Designing a minibinder against an archaeal zinc-containing ferredoxin

How can a small protein grip a surface made largely of short side chains and backbone? This site on an archaeal zinc-containing ferredoxin presents alanines, valines, prolines and cysteines across helices and loops, alongside a few larger nonpolar and acidic residues. All structures and outcomes here are computed predictions, not assay results.

Target sequence: MGIDPDFAKKRQKVGTHAGHDVWGPVEPPTKLGIHGTRVAVDFDICIADGACIEVCPVSVYEWLETPGHPTSNKKADPVRENDCICCLACETACPVQAIKVSPP

Starting minibinder, 77 residues: SGPNVKMKMVMKLANGEIVKEQEIPGMTEKQVEKAKDAQRKAAKLLAKRENAEVEVTMEEEHDGEVKKTVMKVPPPN

A model of the two together, with the target as the first chain:
Amino acid sequence: MGIDPDFAKKRQKVGTHAGHDVWGPVEPPTKLGIHGTRVAVDFDICIADGACIEVCPVSVYEWLETPGHPTSNKKADPVRENDCICCLACETACPVQAIKVSPP
Amino acid sequence: SGPNVKMKMVMKLANGEIVKEQEIPGMTEKQVEKAKDAQRKAAKLLAKRENAEVEVTMEEEHDGEVKKTVMKVPPPN
Repeated sequence: MGIDPDFAKKRQKVGTHAGHDVWGPVEPPTKLGIHGTRVAVDFDICIADGACIEVCPVSVYEWLETPGHPTSNKKADPVRENDCICCLACETACPVQAIKVSPP
Repeated sequence: SGPNVKMKMVMKLANGEIVKEQEIPGMTEKQVEKAKDAQRKAAKLLAKRENAEVEVTMEEEHDGEVKKTVMKVPPPN
């Protein structure tokens, strides 16, 4: 029911995007995987609610267009995950629990 | 104002259910204030979704001194 908090133990790194890892499986446009490690967004769960962007005090996220994906046509991409202060507000705010924050 | 503030947060619904519990070591005072603002925003969103009061309890430890804050966020009506 949400991002697997153990995703890094179970999934393979299959690429990078905007300086963050992409965790597979990836089969565009319908399977996009988990983006980020320190701030991880499961793109196959994200519904583009925007709560994470609204609450983040250090602007970790940007919208990324994902045309053809079944849950939404954009995702909150954690492009500045290394700026995260580990406040976990985005985890709390996400209505579909698509986000996992891991301390460094 | 060095990076030695330890912050603990507990967020609860009116029924006593703990929604989020966290501990954040090694914060600056500025980062603590940013985290508190972010958690208040998250609590407002949660109170709206649950149509329930959300209580946020925060403890800040500054060089052995503990400061406790309780915030109650009402549901919107």

Each step mutates the best binder so far, called the reference. Residues belong to the binder unless marked as the target's.

Step 1. How does the M11E, L45F variant bind compared with the reference?

Prediction: It binds about as well. On the helix, F45 extends beyond leucine's contact with target A51 to target E54, V55 and A93. On the first strand, E11 adds a hydrogen bond to target T92. These extra contacts bring no evident benefit, and the reference stays.

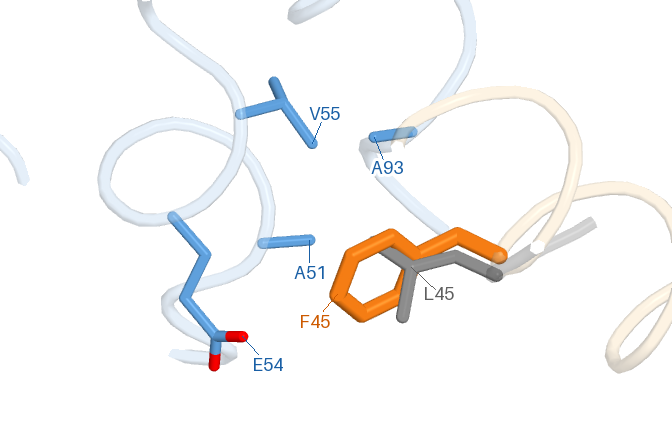
L45F beside target A51, E54, V55 and A93, with the old side chain gray, the new one orange and the target's residues blue. The close-ups each come from a single predicted structure, whose polar contacts are dashed; only those that persist from model to model count as bonds in the text.

Step 2. Does combining K20E, A35G and L45A help or hurt?

Prediction: It hurts. On the second strand, K20's salt bridge with target E91 gives way to two nearby negative charges, which probably repel. A45 touches target A93 instead of A51, and glycine may loosen the helix. None is kept.

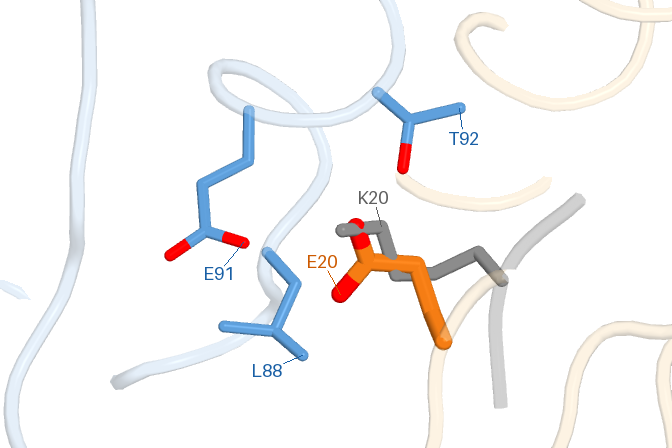
K20E beside target L88, E91 and T92.

Step 3. Do M11T, A38V and L46H sacrifice binding strength?

Prediction: Yes, a great deal. T11 nearly loses methionine's contact with target T92, and Q31 leaves target I85. Yet V38 adds target C87 and A89, and H46 hydrogen-bonds to the target's T92 backbone. The contacts do not explain so large a loss. The reference stands.

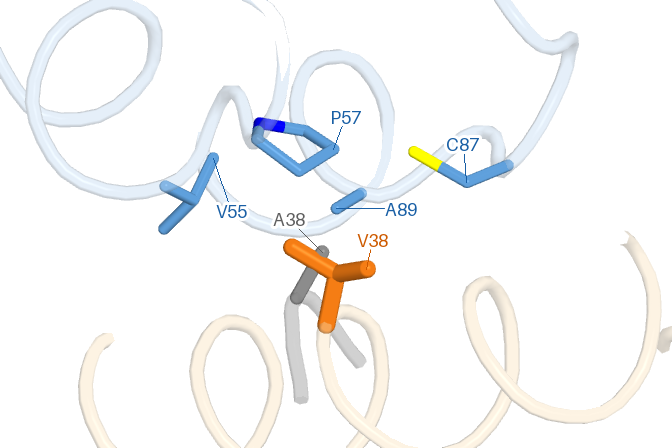
A38V among target V55, P57, C87 and A89.

Step 4. Is the K20E, K34R, A35V, R49K variant a gain or a loss?

Prediction: Seemingly a loss. V35 sits more closely against target I85 and C87, but position 20 gives up its salt bridge, and K49 lacks arginine's hydrogen bond to the target's A93 backbone. Those polar losses may outweigh the added packing. The set is dropped.

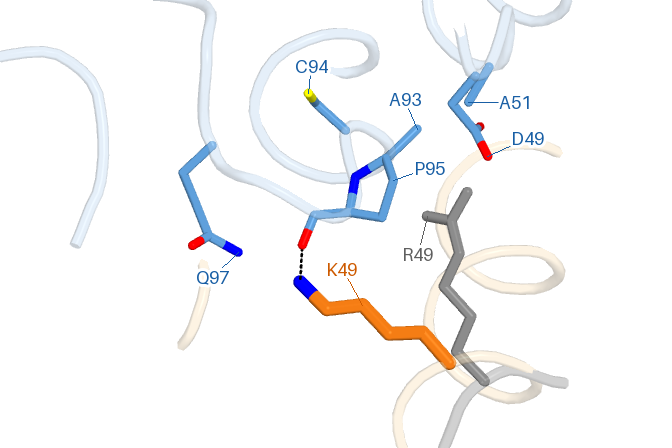
R49K near target D49, A93 and P95.

Step 5. How does the K20S, Q22Y, A42L variant compare with the reference?

Prediction: It binds more tightly. Where Q22 touches only target L88, Y22 also lies against target C87 and hydrogen-bonds to its backbone. On the helix, L42 adds target A93 to alanine's contacts with target A89 and T92. The larger side chains plausibly bury enough nonpolar surface to offset losing K20's salt bridge, though no mutation is isolated. This becomes the reference.

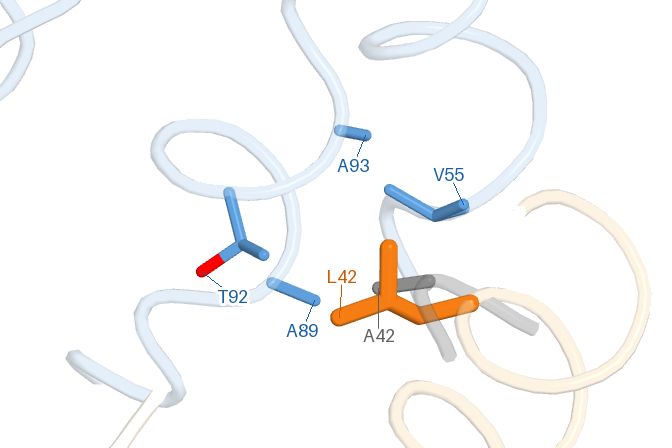
A42L beside target V55, A89, T92 and A93.

Step 6. Does pairing G2N with A35L help or hurt?

Prediction: It helps. L35 rests on target C87, which alanine only grazes, while loop position 2 has no lasting target contact in either form. Added packing is a possible cause, but an indirect effect of N2 cannot be excluded. Both are carried forward.

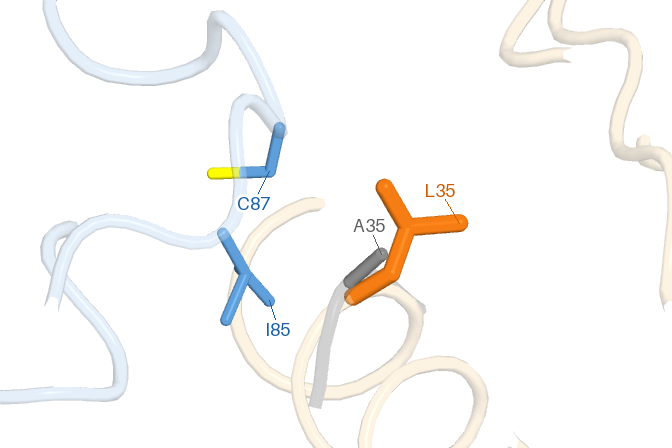
A35L next to target I85 and C87.

Step 7. Do L45V and R49V cost binding strength?

Prediction: Yes, heavily. In this reference, R49 forms a salt bridge with target D49, hydrogen-bonds to the target's A93 backbone and lies against target P95. Short, uncharged valine does none of this. V45 also trades target A51 for E54 and V55. Losing arginine's network probably matters, as may valine's poor fit in helices. Neither is kept.

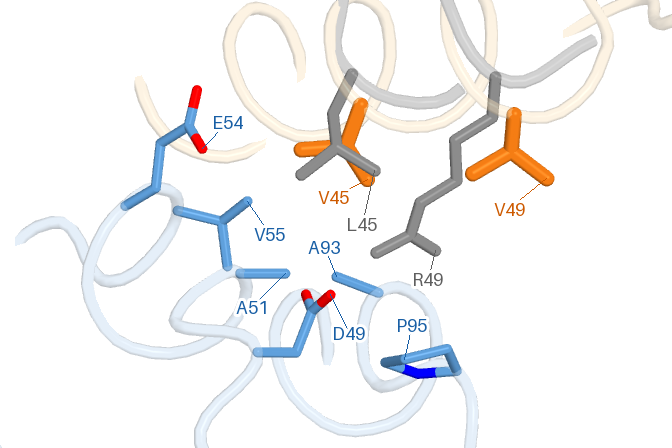
L45V and R49V with target D49, A51, E54, V55, A93 and P95.

Step 8. Do V10T, I24K, L35A and Q39F amount to a gain or a loss?

Prediction: Seemingly a large gain. K24 on the second strand settles against target C86, and F39 on the helix against target C87, where their predecessors hardly make contact. Y22's backbone hydrogen bond moves from target C87 to C86. Position 35 returns to alanine and its faint contacts, while T10 stays off the interface. The phenyl ring may take over L35's packing role, but credit belongs to the set, which becomes the reference.

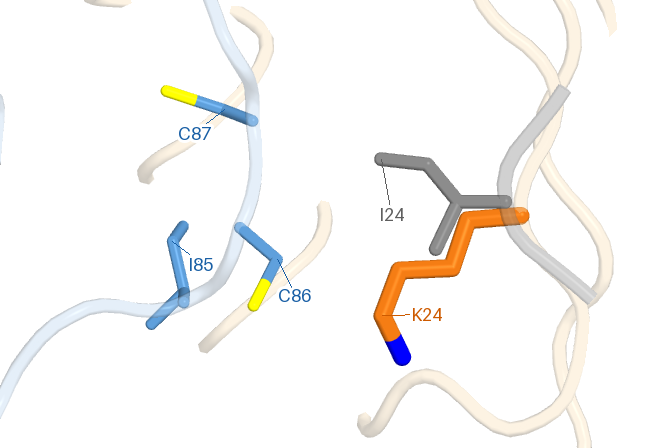
I24K beside target I85, C86 and C87.

Step 9. How well does the Y22M, K34I, A38L, L42P variant bind relative to the reference?

Prediction: Far more weakly. No reliable bound arrangement emerges, so its contacts are unknown. Proline lacks the backbone NH a helix needs and may distort the stretch where L42 meets target A89, T92 and A93, although the other mutations could contribute. The reference stays.

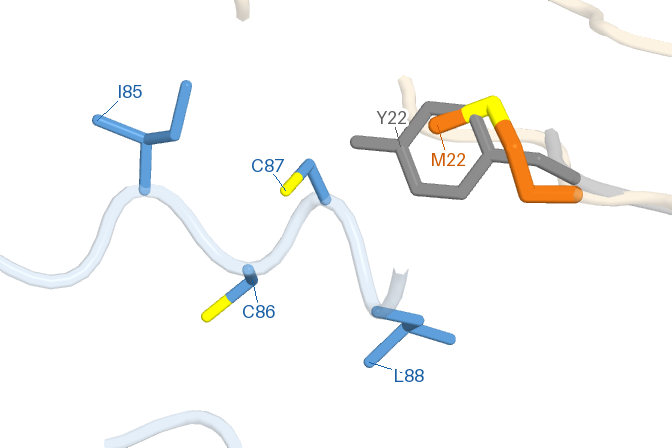
Y22M laid onto the earlier design's pose, near target I85, C86, C87 and L88.

Step 10. Does K34E together with F39L help or hurt?

Prediction: It hurts. L39 fails to hold phenylalanine's contact with target C87, suggesting that the ring's reach is useful. E34 still touches target P57 and V58, though its reversed charge could carry a separate cost. Both are discarded.

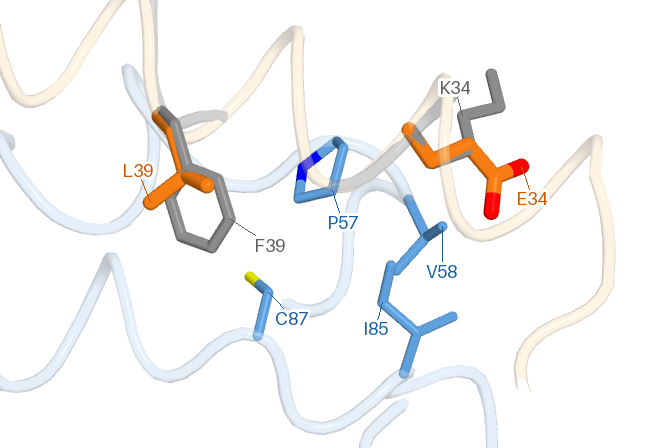
K34E and F39L with target P57, V58, I85 and C87.

Step 11. Do S20A and Y22A sacrifice binding strength?

Prediction: Yes, strength is sacrificed. Position 20 only brushes target T92 either way. A22, however, loses tyrosine's hydrogen bond and most of its contact along target C86, C87 and L88, the likelier cause. New contacts from K24 and L46 apparently cannot compensate, and the reference stands.

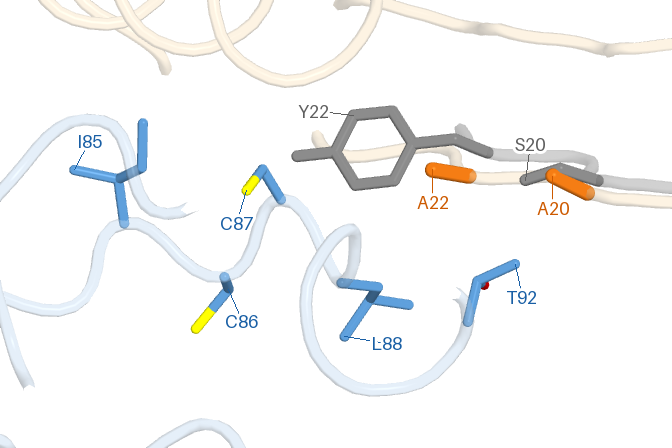
Y22A and S20A beside target C86, C87, L88 and T92.

Step 12. Is the Y22F, K24I, K34R variant a gain or a loss?

Prediction: Seemingly a loss. F22 keeps a ring on target C87 and L88 but loses the hydrogen bond to target C86. I24 shifts from target C86 to C87, and R34 loses target V58. A ring alone may be insufficient, but the hydroxyl's contribution is not isolated. None is kept.

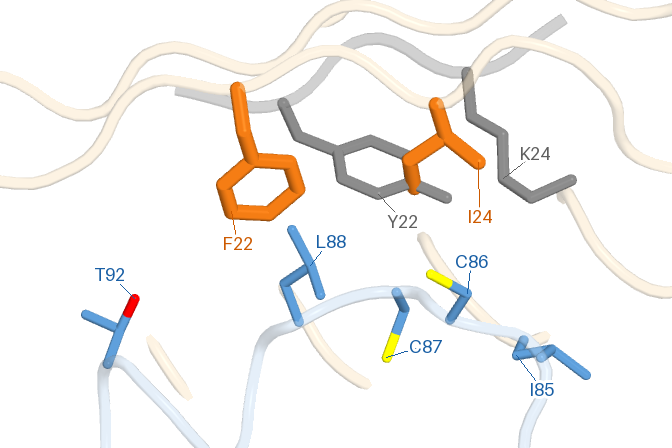
Y22F and K24I near target C86, C87 and L88.

Step 13. How does the S20A, Y22A, K67R variant bind compared with the reference?

Prediction: More weakly. This repeats step 11 with an added mutation on the fourth strand, where neither lysine nor arginine steadily meets the target. A22 again only grazes target C87, pointing to the same explanation. The reference is unchanged.

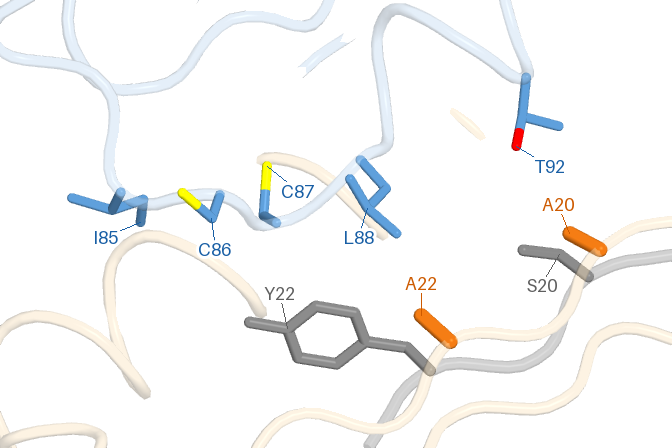
Y22A and S20A with target C86, C87, L88 and T92.

Step 14. Does combining Y22A, K34A and K41R help or hurt?

Prediction: It hurts. On the helix, R41 retains contact with target V55 and adds hydrogen bonds to the target backbone at E54 and C56. These apparently cannot repay the loss of tyrosine's loop contacts and of K34's contact with target V58. The set is dropped.

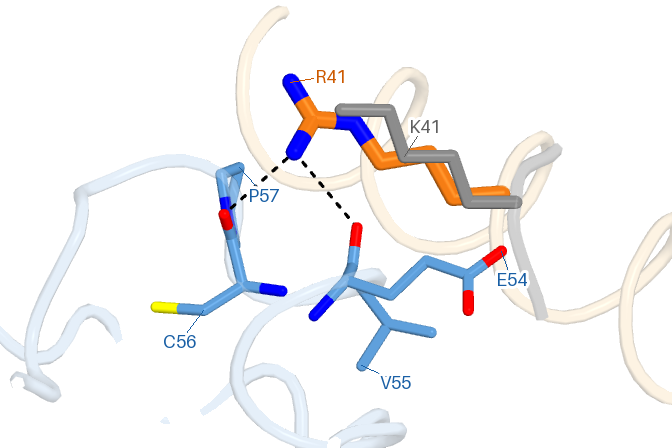
K41R beside target E54, V55, C56 and P57.

Step 15. Do Y22A, L45K and L46I cost binding strength?

Prediction: Yes, a large amount. The binder sits differently: A22 meets target I85, K45 leaves target A51 to hydrogen-bond with target T92, and I46 has no lasting contact. Removing tyrosine while putting a charge at a nonpolar contact may undermine the original arrangement. The reference stays.

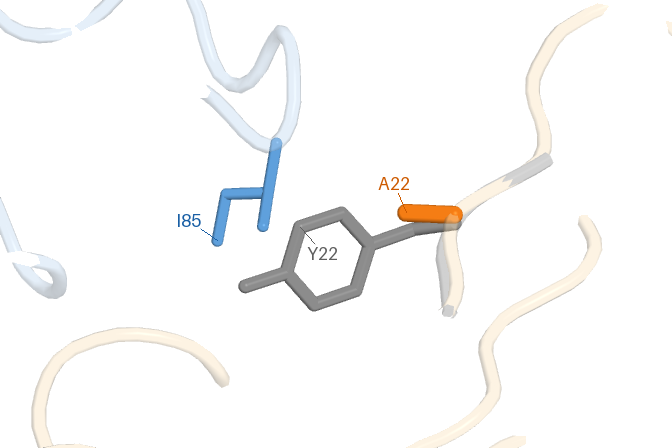
Y22A near target I85, with the old binder laid onto the new pose.

Step 16. Are A35L, F39N, L42A and L45K together a gain or a loss?

Prediction: Seemingly a large loss. The variant cannot be placed on the target with confidence. It replaces the nonpolar side chains that cover target C87, A89, T92, A93 and A51 with smaller or polar ones, plausibly stripping the helix of its binding face. It is not kept.

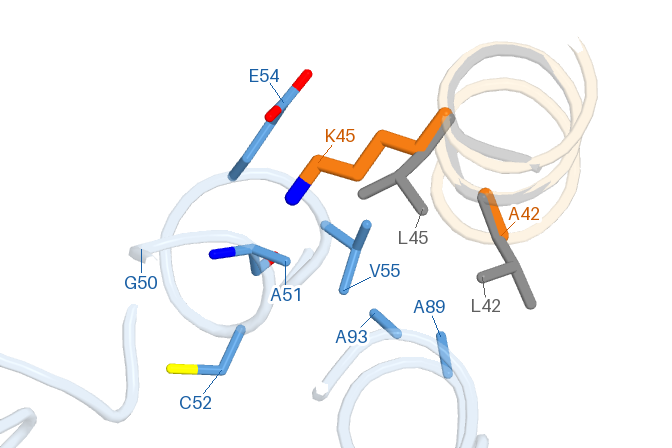
L42A and L45K laid onto the earlier design's pose, near target A51, V55, A89 and A93.

The best design comes from step 8 and is predicted to bind far better than the start, with a confidently modelled interface. It carries G2N, V10T, K20S, Q22Y, I24K, Q39F and A42L.

Final sequence: SNPNVKMKMTMKLANGEIVSEYEKPGMTEKQVEKAKDAFRKLAKLLAKRENAEVEVTMEEEHDGEVKKTVMKVPPPN

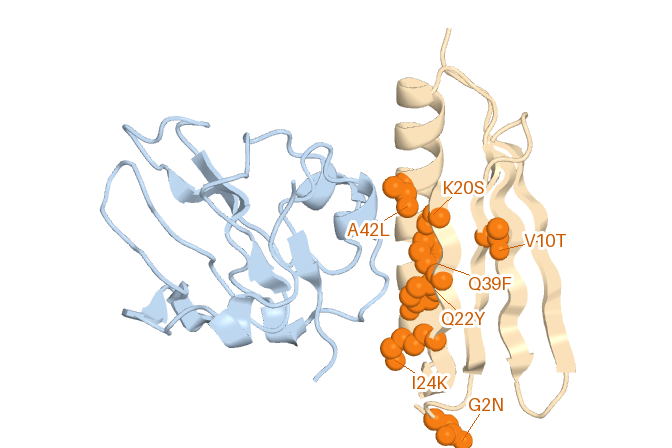
The final complex, with the target pale blue, the binder pale orange and side chains that differ from the start as orange spheres.

The predictions favor a binder that covers the target's C86 to L88 loop from both strand and helix. That means tyrosine at 22, offering a ring and a hydrogen bond to the target backbone, a long side chain such as lysine at 24, and phenylalanine at 39, alongside which alanine suffices at 35.

Along the helix, they favor leucine at 42 against target A89, T92 and A93, a sizeable nonpolar residue at 45 against target A51, and arginine at 49 to reach target D49 and the target's A93 backbone. Q31, K34, A38 and K41 complete the interface against target I85, P57, V58 and V55.

The predictions disfavor variants that trim the aromatic residues, put proline or alanine at 42, introduce lysine at 45 or glutamate at 20, or replace R49. Because the mutations come in groups, each preference is an inference, and extra contacts alone do not guarantee better predicted binding.